Engineer: The target is an unannotated protein from Klenkia terrae, possibly just one domain of it: MPAEPVTTEQDCPYLDTAFVEDTVGQQTPTVTTTGIPGGPPPGCTFAKPNGEPALTVEITQAADGVAARTAAVERVAGIGGTAVTDIADGGGIAVGTSQTVLAVADGTLVVVVTVNQESSLQAREITQTVVAAV

The starting design is a 92-residue minibinder: MSKELTEKEKELIRRAYELYREDRKKLYDFDDFIDLLKEKGFDVDEISDALKRKFGDEGVDAGVEYFYKEFGFLKRPMDNFMQALMQYYRSR

Folding the sequences together gives this model.
């Protein structure tokens, strides 16, 4: 049986919704997780009342730590990313006018955080919280 | 010097920021905050124009640092404040 990702409306297992709402400054009443049961921690999407995502977290498993660090840096390289060296095993961040993407390696995991705003502060605080919990 | 904030602009921003600090947890989104500012008599165009003039090229992160260093505004609420005003600026 091929393993298929499952999307479920439920609380994110590693981020409190109240913390997310306080950090992004907007209510996110709809939370969904997407993942393979028994696999790495699922991704989480925190959506505003209008259905648009305010925050998306993606977690994937790399073959090893070198692959994870490479993937994190490359995730933002094409969108003007700069280095992040002070969160987990490092990666990159790209701050745009409509979104900010922060990707880091945490051991063999690749954690990618996307906020829908021009804010390195939000992206950093959320990423640090995710890394501490997974 | 046309980019620099005037003393009037600084005071308007400070008053708007303090209102945000007091009420932010009661607001659904940034549009609610803009509506609250208008209800309280703020000229939101004047505030958003000033912020765009000073920080449009430097970005929101620079604005958050500026107000923290110059006036002691807390960074997280100031970040949300800036996001709301820049969203307003872009939408009008």
């Amino acid at each position: 049986m091929p393993a298929e990702p499952v999307t479920t409306e439920q609380d994110c297992p590693y981020l409190d919704t109240a913390f997310v709402e306080d950090t992004v400054g907007q209510q996110t009443p709809t939370v969904t997780t997407t993942g393979i049961p028994g696999g790495p921690p699922p991704g989480c999407t925190f959506a505003k009342p209008n259905g648009e995502p305010a925050l998306t977290v993606e977690i994937t498993q790399a073959a090893d730590g070198v692959a994870a660090r490479t993937a994190a840096v490359e995730r933002v390289a094409g969108i003007g990313g700069t280095a992040v060296t002070d969160i987990a095993d490092g990666g990159g961040i790209a701050v745009g006018t409509s979104q900010t993407v922060l990707a880091v390696a945490d051991g063999t995991l690749v954690v990618v955080v996307t906020v829908n705003q021009e804010s390195s502060l939000q992206a950093r605080e959320i990423t640090q919280t995710v890394v501490a919990a997974v | 010097m046309s980019k620099e904030l005037t003393e009037k602009e600084k005071e308007l921003i400070r008053r708007a920021y303090e209102l945000y600090r007091e009420d932010r947890k009661k607001l659904y989104d940034f549009d609610d905050f803009i509506d609250l500012l208008k209800e309280k008599g703020f000229d939101v165009d004047e505030i958003s124009d000033a912020l765009k003039r000073k920080f449009g090229d430097e970005g929101v992160d620079a604005g958050v640092e500026y107000f923290y260093k110059e006036f002691g505004f807390l960074k997280r609420p100031m970040d949300n404040f800036m996001q709301a005003l820049m969203q307003y600026y872009r939408s009008r």

Where do they meet?

Analyst: At a mostly polar site. One side runs from the target's helical Asp22 and Thr23 into its Gly25, Gln26 and Gln27 loop. The other runs from its Gln117, Glu118 and Ser119 loop into a helix bearing Ser120, Leu121, Gln122 and Glu125. None of these binders has been made or assayed, so structures and outcomes alike are predictions.

Engineer: Take binder Gln83 to Asn, in helix 5. The glutamine rests against target Gln117 and hydrogen-bonds to the target's Glu118 backbone. Is this mutant predicted to hold on more tightly?

Analyst: Seemingly yes, by a wide margin, and it becomes the parent sequence, the basis for further substitutions. Asn83 keeps both contacts, and binder Asp79 now meets target Leu121. The shorter amide may let the helix settle closer.

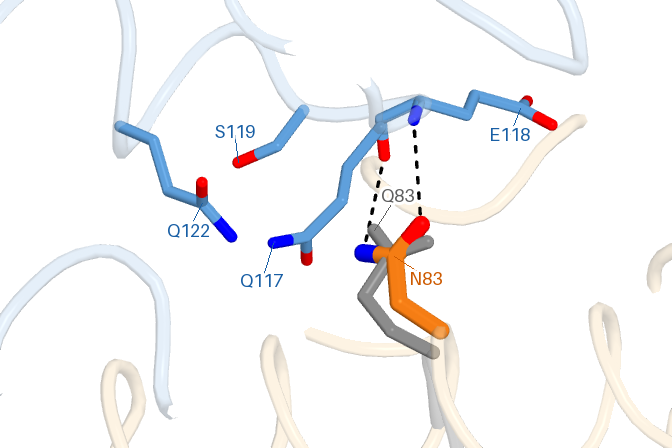
Gln83 to Asn beside target Gln117, Glu118, Ser119 and Gln122, with the old side chain gray, the new orange and target residues blue. Only one of the repeated predictions is pictured each time, with dashes for its possible hydrogen bonds; the text follows the consensus of the predictions, so the two can differ.

Engineer: Next are Tyr28 to Pro in a loop and Phe30 to His in helix 2. Tyr28 lies against target Gln27, their backbones hydrogen-bonded, while Phe30 touches target Gly25, Gln26 and Gln117. Where does this mutant land relative to the parent sequence?

Analyst: Above it in the predictions, and both substitutions carry forward. Pro28 keeps the tyrosine's contacts, while His30 touches target Gln26 and hydrogen-bonds to Gln117. A polar ring plausibly suits those amides, though neither substitution is isolated.

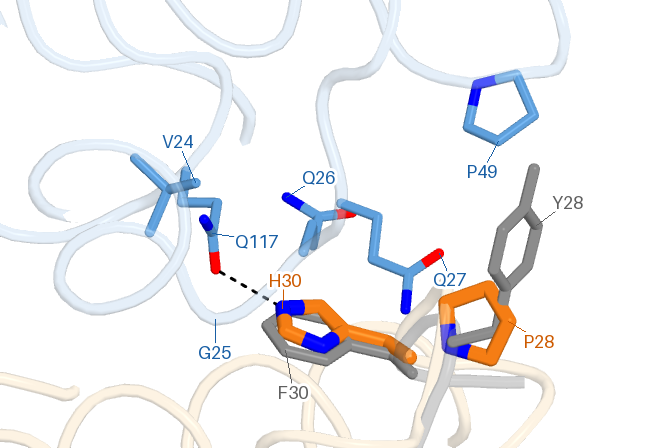
Phe30 to His and Tyr28 to Pro near target Gly25, Gln26, Gln27 and Gln117.

Engineer: Is predicted binding preserved, improved or reduced following Met1 to Gly and Leu74 to Asp in loops, plus Arg21 to Lys in helix 1? None has a steady partner on the target.

Analyst: Improved, so all three join the parent sequence. The new residues make no lasting contact either, and binder Arg90 stops packing against target Thr97. The contacts don't explain this gain.

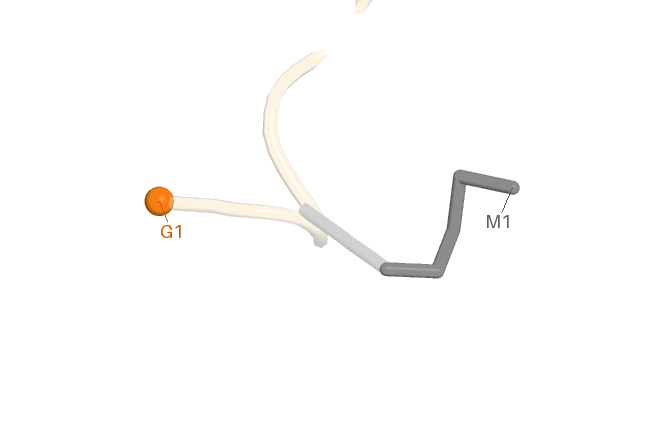
Met1 to Gly, with the old binder overlaid on the new pose and no target residue near enough to draw.

Engineer: Consider His30 to Thr with Arg76 to Met. His30 now touches target Gly25, Gln26 and Gln117. Arg76, in helix 5, meets target Thr23 and forms salt bridges with Asp22 and Glu125. Does the mutant retain, exceed or fall short of the parent's predicted binding?

Analyst: It falls far short. Thr30 loses steady contact, and Met76 lies against target Thr23, Leu121 and Glu125 without salt bridges. Binder Asp29 also loses its bridge to target Lys48. Either substitution could be responsible.

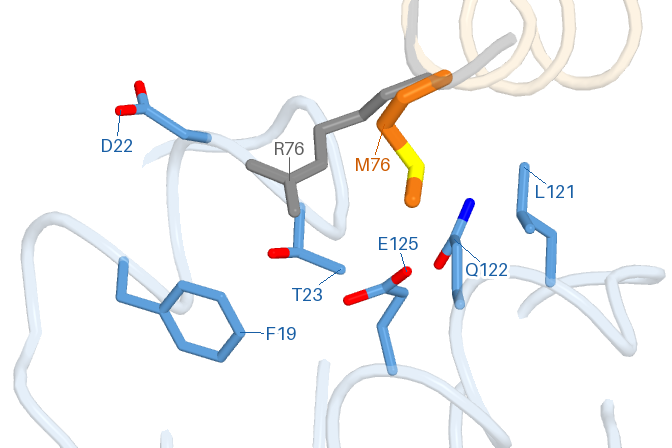
Arg76 to Met among target Asp22, Thr23, Leu121 and Glu125.

Engineer: At the same two contact points, do His30 to Asp and Arg76 to Tyr give a tighter hold?

Analyst: Seemingly not; the predicted grip loosens sharply. Tyr76 hydrogen-bonds to target Glu125, but Asp30 only grazes target Gly25. Binder Arg24 lets go of target Asp22, and binder Pro28 loses its backbone bond, suggesting that this side of the interface shifts.

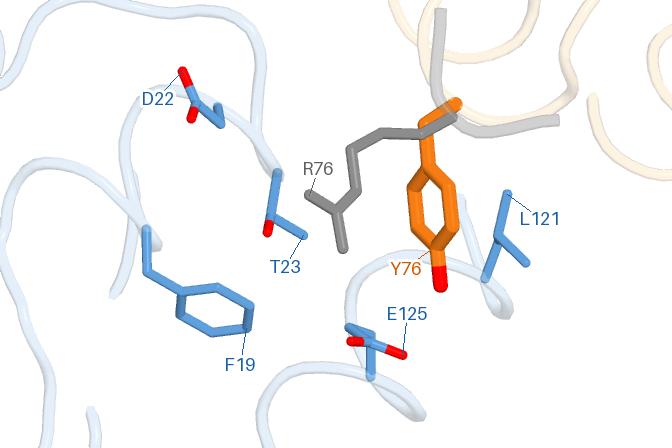
Arg76 to Tyr among target Asp22, Thr23, Leu121 and Glu125.

Engineer: Now Asp29 to Thr, Val60 to Arg and Arg76 to His. Loop residue Asp29 pairs with target Lys48, and Arg76 with the two target acids. Val60, in helix 4, touches target Glu118 and bonds to it through its own backbone. Where does this land?

Analyst: Far below the parent, as modelled. Arg60 adds a salt bridge to target Glu118 and His76 hydrogen-bonds to target Glu125, but the old bridges vanish. Binder Asn83 and Arg90 also lose bonds to the target backbone. One new charge pair apparently cannot compensate.

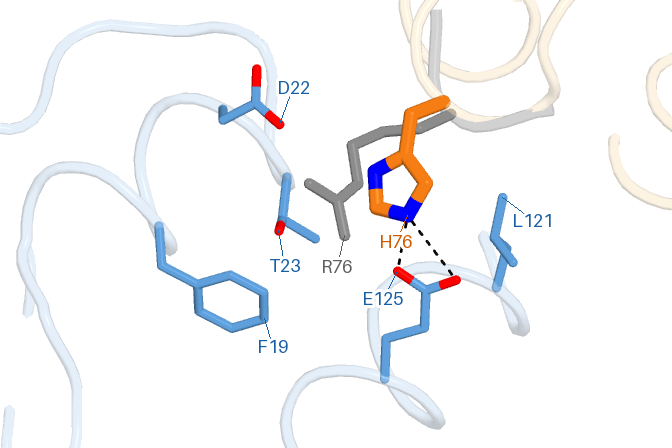
Arg76 to His near target Asp22, Thr23 and Glu125.

Engineer: What happens to binding with Asp23 to Ser and Pro28 to Glu? Asp23, in helix 1, has no steady contact, and Pro28 holds target Gln27.

Analyst: It is predicted to be preserved, and the parent stays. Ser23 remains uninvolved, while Glu28 keeps the backbone bond and adds contact with target Pro49. The bridge to target Lys48 disappears, so it may be dispensable.

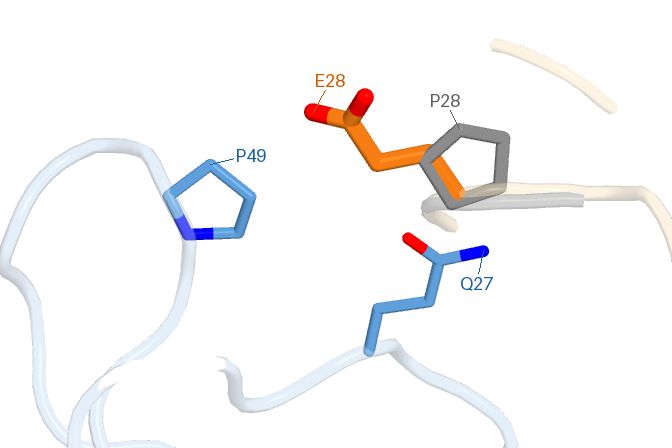
Pro28 to Glu beside target Gln27 and Pro49.

Engineer: Weigh Arg24 to Ile with Asn83 to Asp against the parent. Arg24, in helix 1, engages both the charge and backbone of target Asp22, while Asn83 bonds to the target's Glu118 backbone.

Analyst: Computed binding falls far short. Ile24 just brushes target Gly25, and binder Lys25 also loses target Asp22. Asp83 trades the backbone bond for one to target Gln122. Disturbing both sides of the site probably compounds the cost.

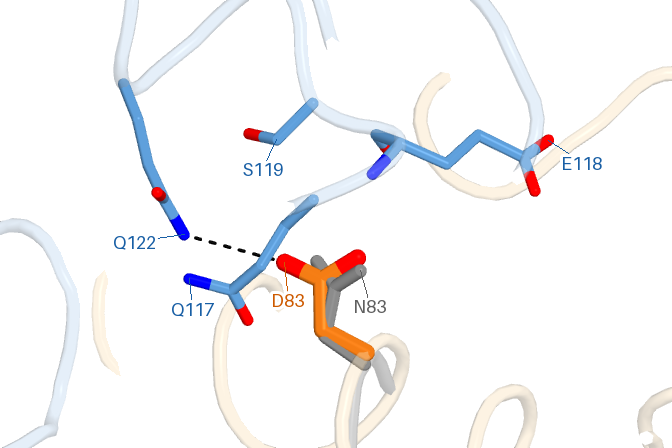
Asn83 to Asp among target Gln117, Glu118, Ser119 and Gln122.

Engineer: Suppose Asn83 to Asp comes instead with Lys26 to Arg, at a helix 1 position skimming target Gln27. Does that hold more tightly than the parent?

Analyst: Seemingly not; its modelled grip loosens. Arg26 remains marginal, and Asp83 again switches to target Gln122. Aspartate lacks asparagine's hydrogen-bond donor and puts negative charge near target Glu118, making it the likelier cause.

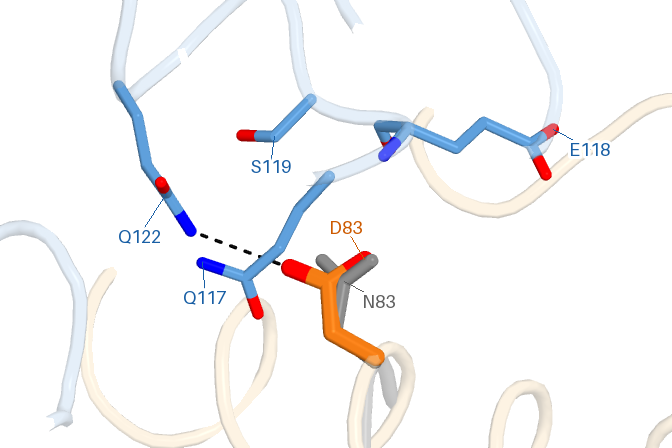
Asn83 to Asp with target Gln117, Glu118 and Gln122 nearby.

Engineer: Where does Lys75 to Arg land? This helix 5 lysine only grazes target Leu121.

Analyst: On par in the predictions, and it isn't kept. Arginine makes the same glancing contact, as seems reasonable for a conservative change at the rim.

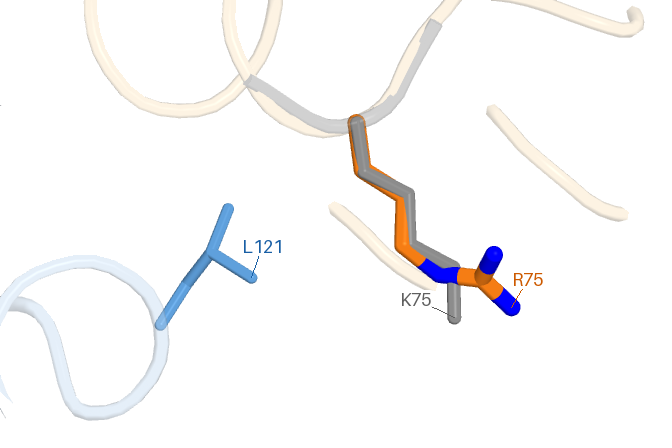
Lys75 to Arg beside target Leu121.

Engineer: Is binding preserved, improved or reduced by Pro28 to Ala, at the backbone pairing with target Gln27?

Analyst: Preserved, by prediction, with no change of parent. Ala28 keeps both bond and packing, although the bridge to target Lys48 goes. A contact made through the backbone probably explains the tolerance for different side chains.

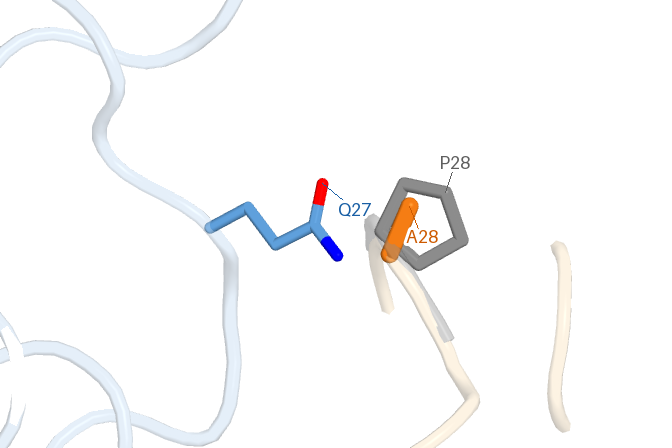
Pro28 to Ala beside target Gln27.

Engineer: Take Leu27 to Ser, Gly59 to Asn and Asn83 to Tyr. The first two sit in loops, lightly touching target Gln27 and Glu118 respectively, and Asn83 bonds to the latter's backbone. Does this match, exceed or fall short of the parent?

Analyst: Its expected binding falls far short. Ser27 and Asn59 hardly reach the target. Tyr83 lies against target Gln117 and Glu118 without the hydrogen bond, and binder Asp61 and Asn80 lose packing. The ring may be too bulky, though the other substitutions could contribute.

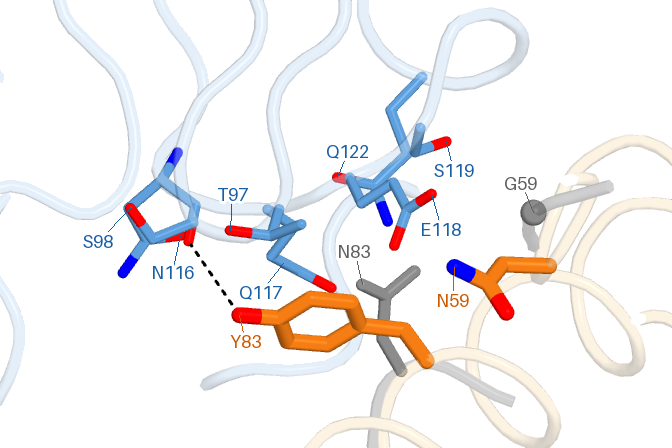
Asn83 to Tyr and Gly59 to Asn near target Thr97, Gln117, Glu118 and Ser119.

Engineer: Does His30 to Asp, with Asp32 to Ser in helix 2 and Tyr89 to Lys in helix 5, tighten the hold? Only His30 has steady contacts, spanning target Gly25, Gln26 and Gln117.

Analyst: Seemingly not; the predicted hold weakens. Ser32 and Lys89 stay out of contact, and Asp30 merely skims target Gly25. Binder Arg24 again leaves target Asp22, and binder Pro28 loses its backbone bond. Seeing this in both Asp30 mutants suggests that aspartate there unsettles its neighbors.

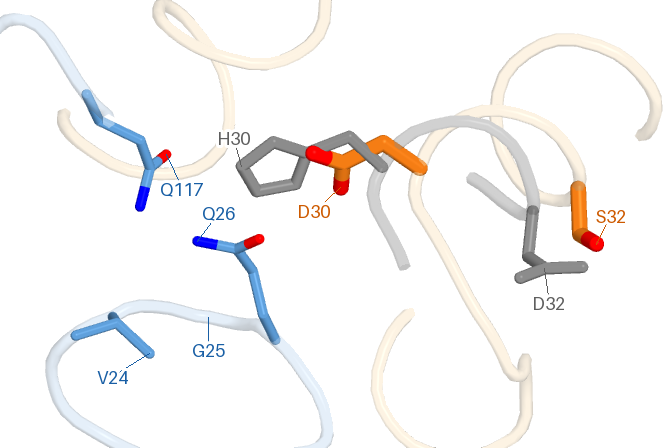
His30 to Asp and Asp32 to Ser, shown with target Gly25, Gln26 and Gln117.

Engineer: Where do Arg76 to Phe and Asn83 to Arg place the design? The originals hold target Asp22 and Glu125, and the target's Glu118 backbone, respectively.

Analyst: Far below the parent in predicted binding. Phe76 nestles against target Thr23, Leu121, Gln122 and Glu125, and Arg83 keeps the backbone bond. But binder Lys25 loses its salt bridge and binder Val60 its hydrogen bond. Accommodating the new shapes may displace these contacts.

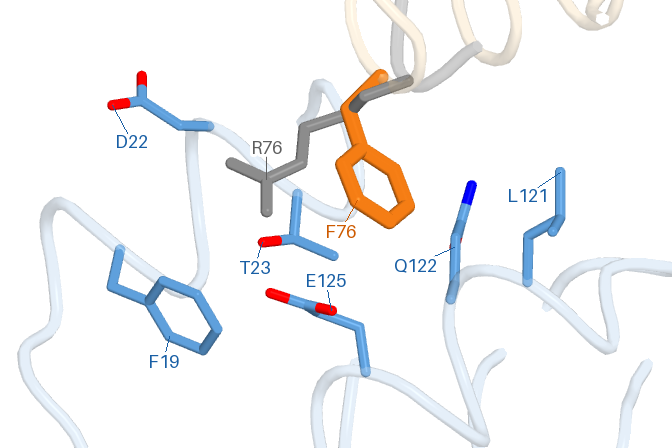
Arg76 to Phe among target Thr23, Leu121, Gln122 and Glu125.

Engineer: How does binding fare following Lys25 to Met in helix 1, Asp29 to Val and Arg76 to Ser? Between them, the originals form salt bridges to target Asp22, Lys48 and Glu125.

Analyst: It is predicted to be preserved, though the parent stays. Met25 and Ser76 make only faint contact, but Val29 settles against target Gln26 and Pro49. Binder His30 and Asn80 gain hydrogen bonds to target Gln26 and Gln122, respectively. These gains may offset the lost bridges, so Arg76 appears replaceable in some settings.

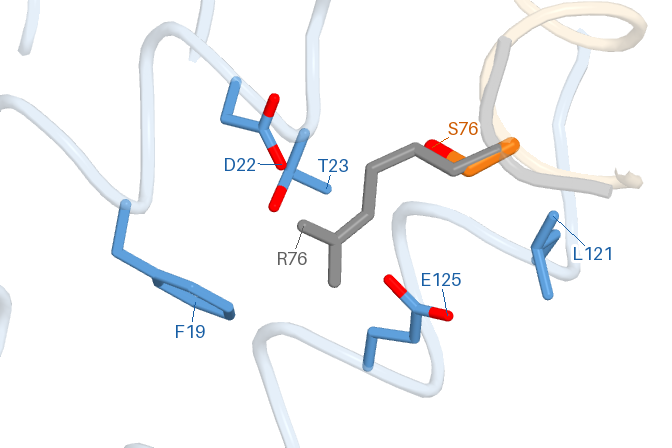
Arg76 to Ser near target Asp22, Thr23, Leu121 and Glu125.

Engineer: Determine whether Tyr20 to Gln retains, exceeds or falls short of the parent's predicted binding. The helix 1 tyrosine scarcely reaches target Gly25.

Analyst: It falls short. Gln20 has no steady contact, and binder Arg24 loses both links to target Asp22. The ring may help position that arginine.

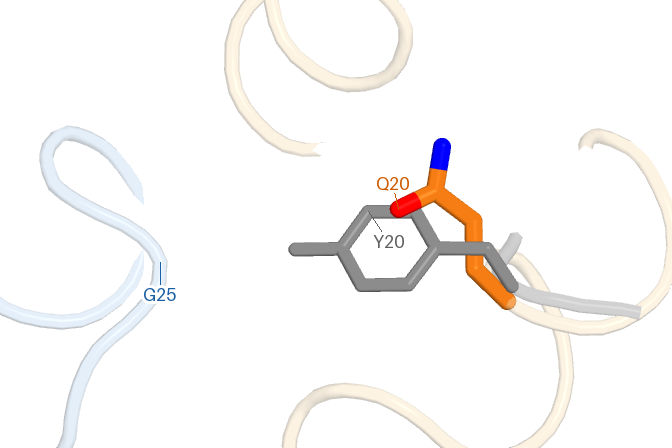
Tyr20 to Gln, shown with target Gly25.

Engineer: Does Tyr20 to Glu, replacing the same light contact, hold more tightly?

Analyst: Seemingly not; its computed grip loosens too. Glu20 makes no lasting contact, and the same Arg24 links disappear. Neutral and acidic replacements behave alike, which points to the missing ring more than to charge.

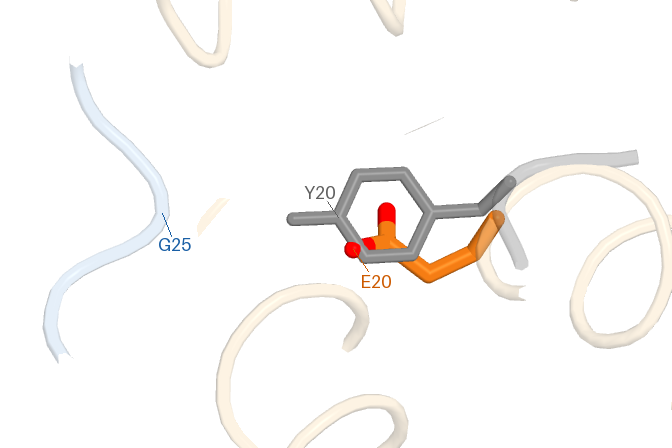
Tyr20 to Glu, shown with target Gly25.

Engineer: Pro28 to Tyr, His30 to Phe and Asp74 to Leu restore starting residues. Pro28 bonds to target Gln27, His30 to target Gln117, and Asp74 has no steady partner. Where does this land?

Analyst: Far below the parent, as predicted. Tyr28 keeps the backbone bond, but Phe30 packs without a hydrogen bond, and the bridge to target Lys48 goes. That fits a preference for histidine without separating the three effects.

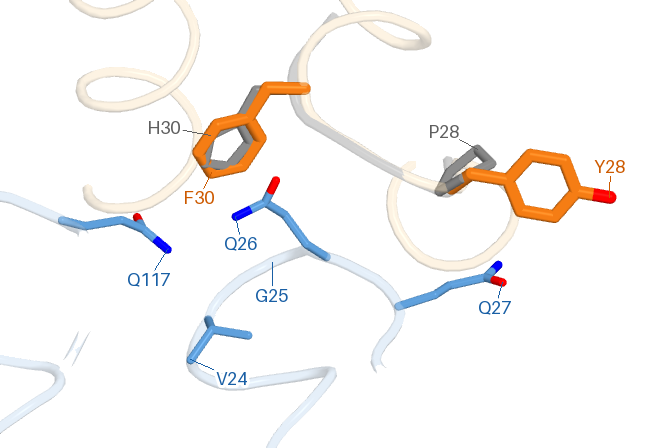
His30 to Phe and Pro28 to Tyr near target Gly25, Gln26, Gln27 and Gln117.

Engineer: Is predicted binding preserved, improved or reduced following Arg24 to Gln and Val60 to Thr? The originals engage target Asp22 and Glu118, respectively.

Analyst: Reduced. Thr60 adds a hydrogen bond to target Glu118, but Gln24 has no steady contact. Losing the arginine's double hold probably outweighs the addition.

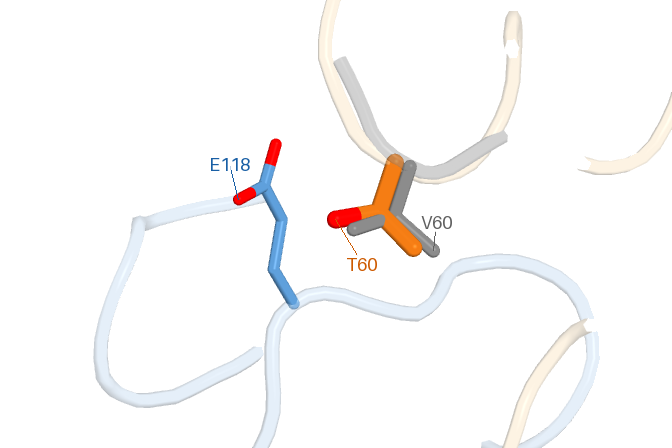
Val60 to Thr beside target Glu118.

Engineer: Which design is best overall?

Analyst: The one combining Gln83 to Asn, Tyr28 to Pro, Phe30 to His, Met1 to Gly, Arg21 to Lys and Leu74 to Asp. It is predicted to be far better than the start, with a confidently modelled interface: GSKELTEKEKELIRRAYELYKEDRKKLPDHDDFIDLLKEKGFDVDEISDALKRKFGDEGVDAGVEYFYKEFGFDKRPMDNFMNALMQYYRSR

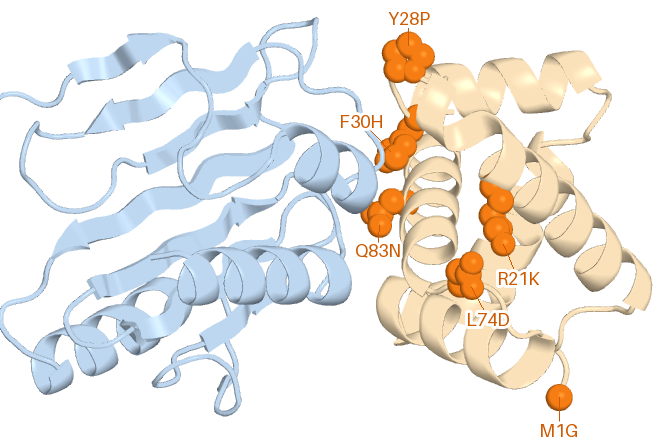
The final complex, with the target pale blue, the binder pale orange and side chains that differ from the start as orange spheres.

Engineer: What does this target want from a binder?

Analyst: The predictions favor closely fitted polar groups. The clearest case is binder Asn83, a short, neutral amide reaching the target's Glu118 backbone. They also favor a hydrogen-bonding ring at binder position 30, between target Gln26 and Gln117, and binder Arg24 against target Asp22, apparently supported by binder Tyr20. Positions 24 and 30 only change alongside others, so those readings are less certain.

Around these, the binder's Val60 backbone holds target Glu118, its Asp61 holds target Ser120, and its Asp79 holds target Ser119 and Gln122. Binder Asn80 and Arg90 bond to the target backbone at Thr23 and Thr97. Binder position 28 pairs its backbone with target Gln27 and accepts proline, alanine or glutamate. The salt bridges from binder Lys25, Asp29 and Arg76 seem exchangeable when other contacts form.

The predictions discourage trading binder Tyr20 for glutamine or glutamate. With the caution due to combined substitutions, they also argue against losing Arg24 or His30, charged or bulky residues at position 83, and methionine or rings at position 76.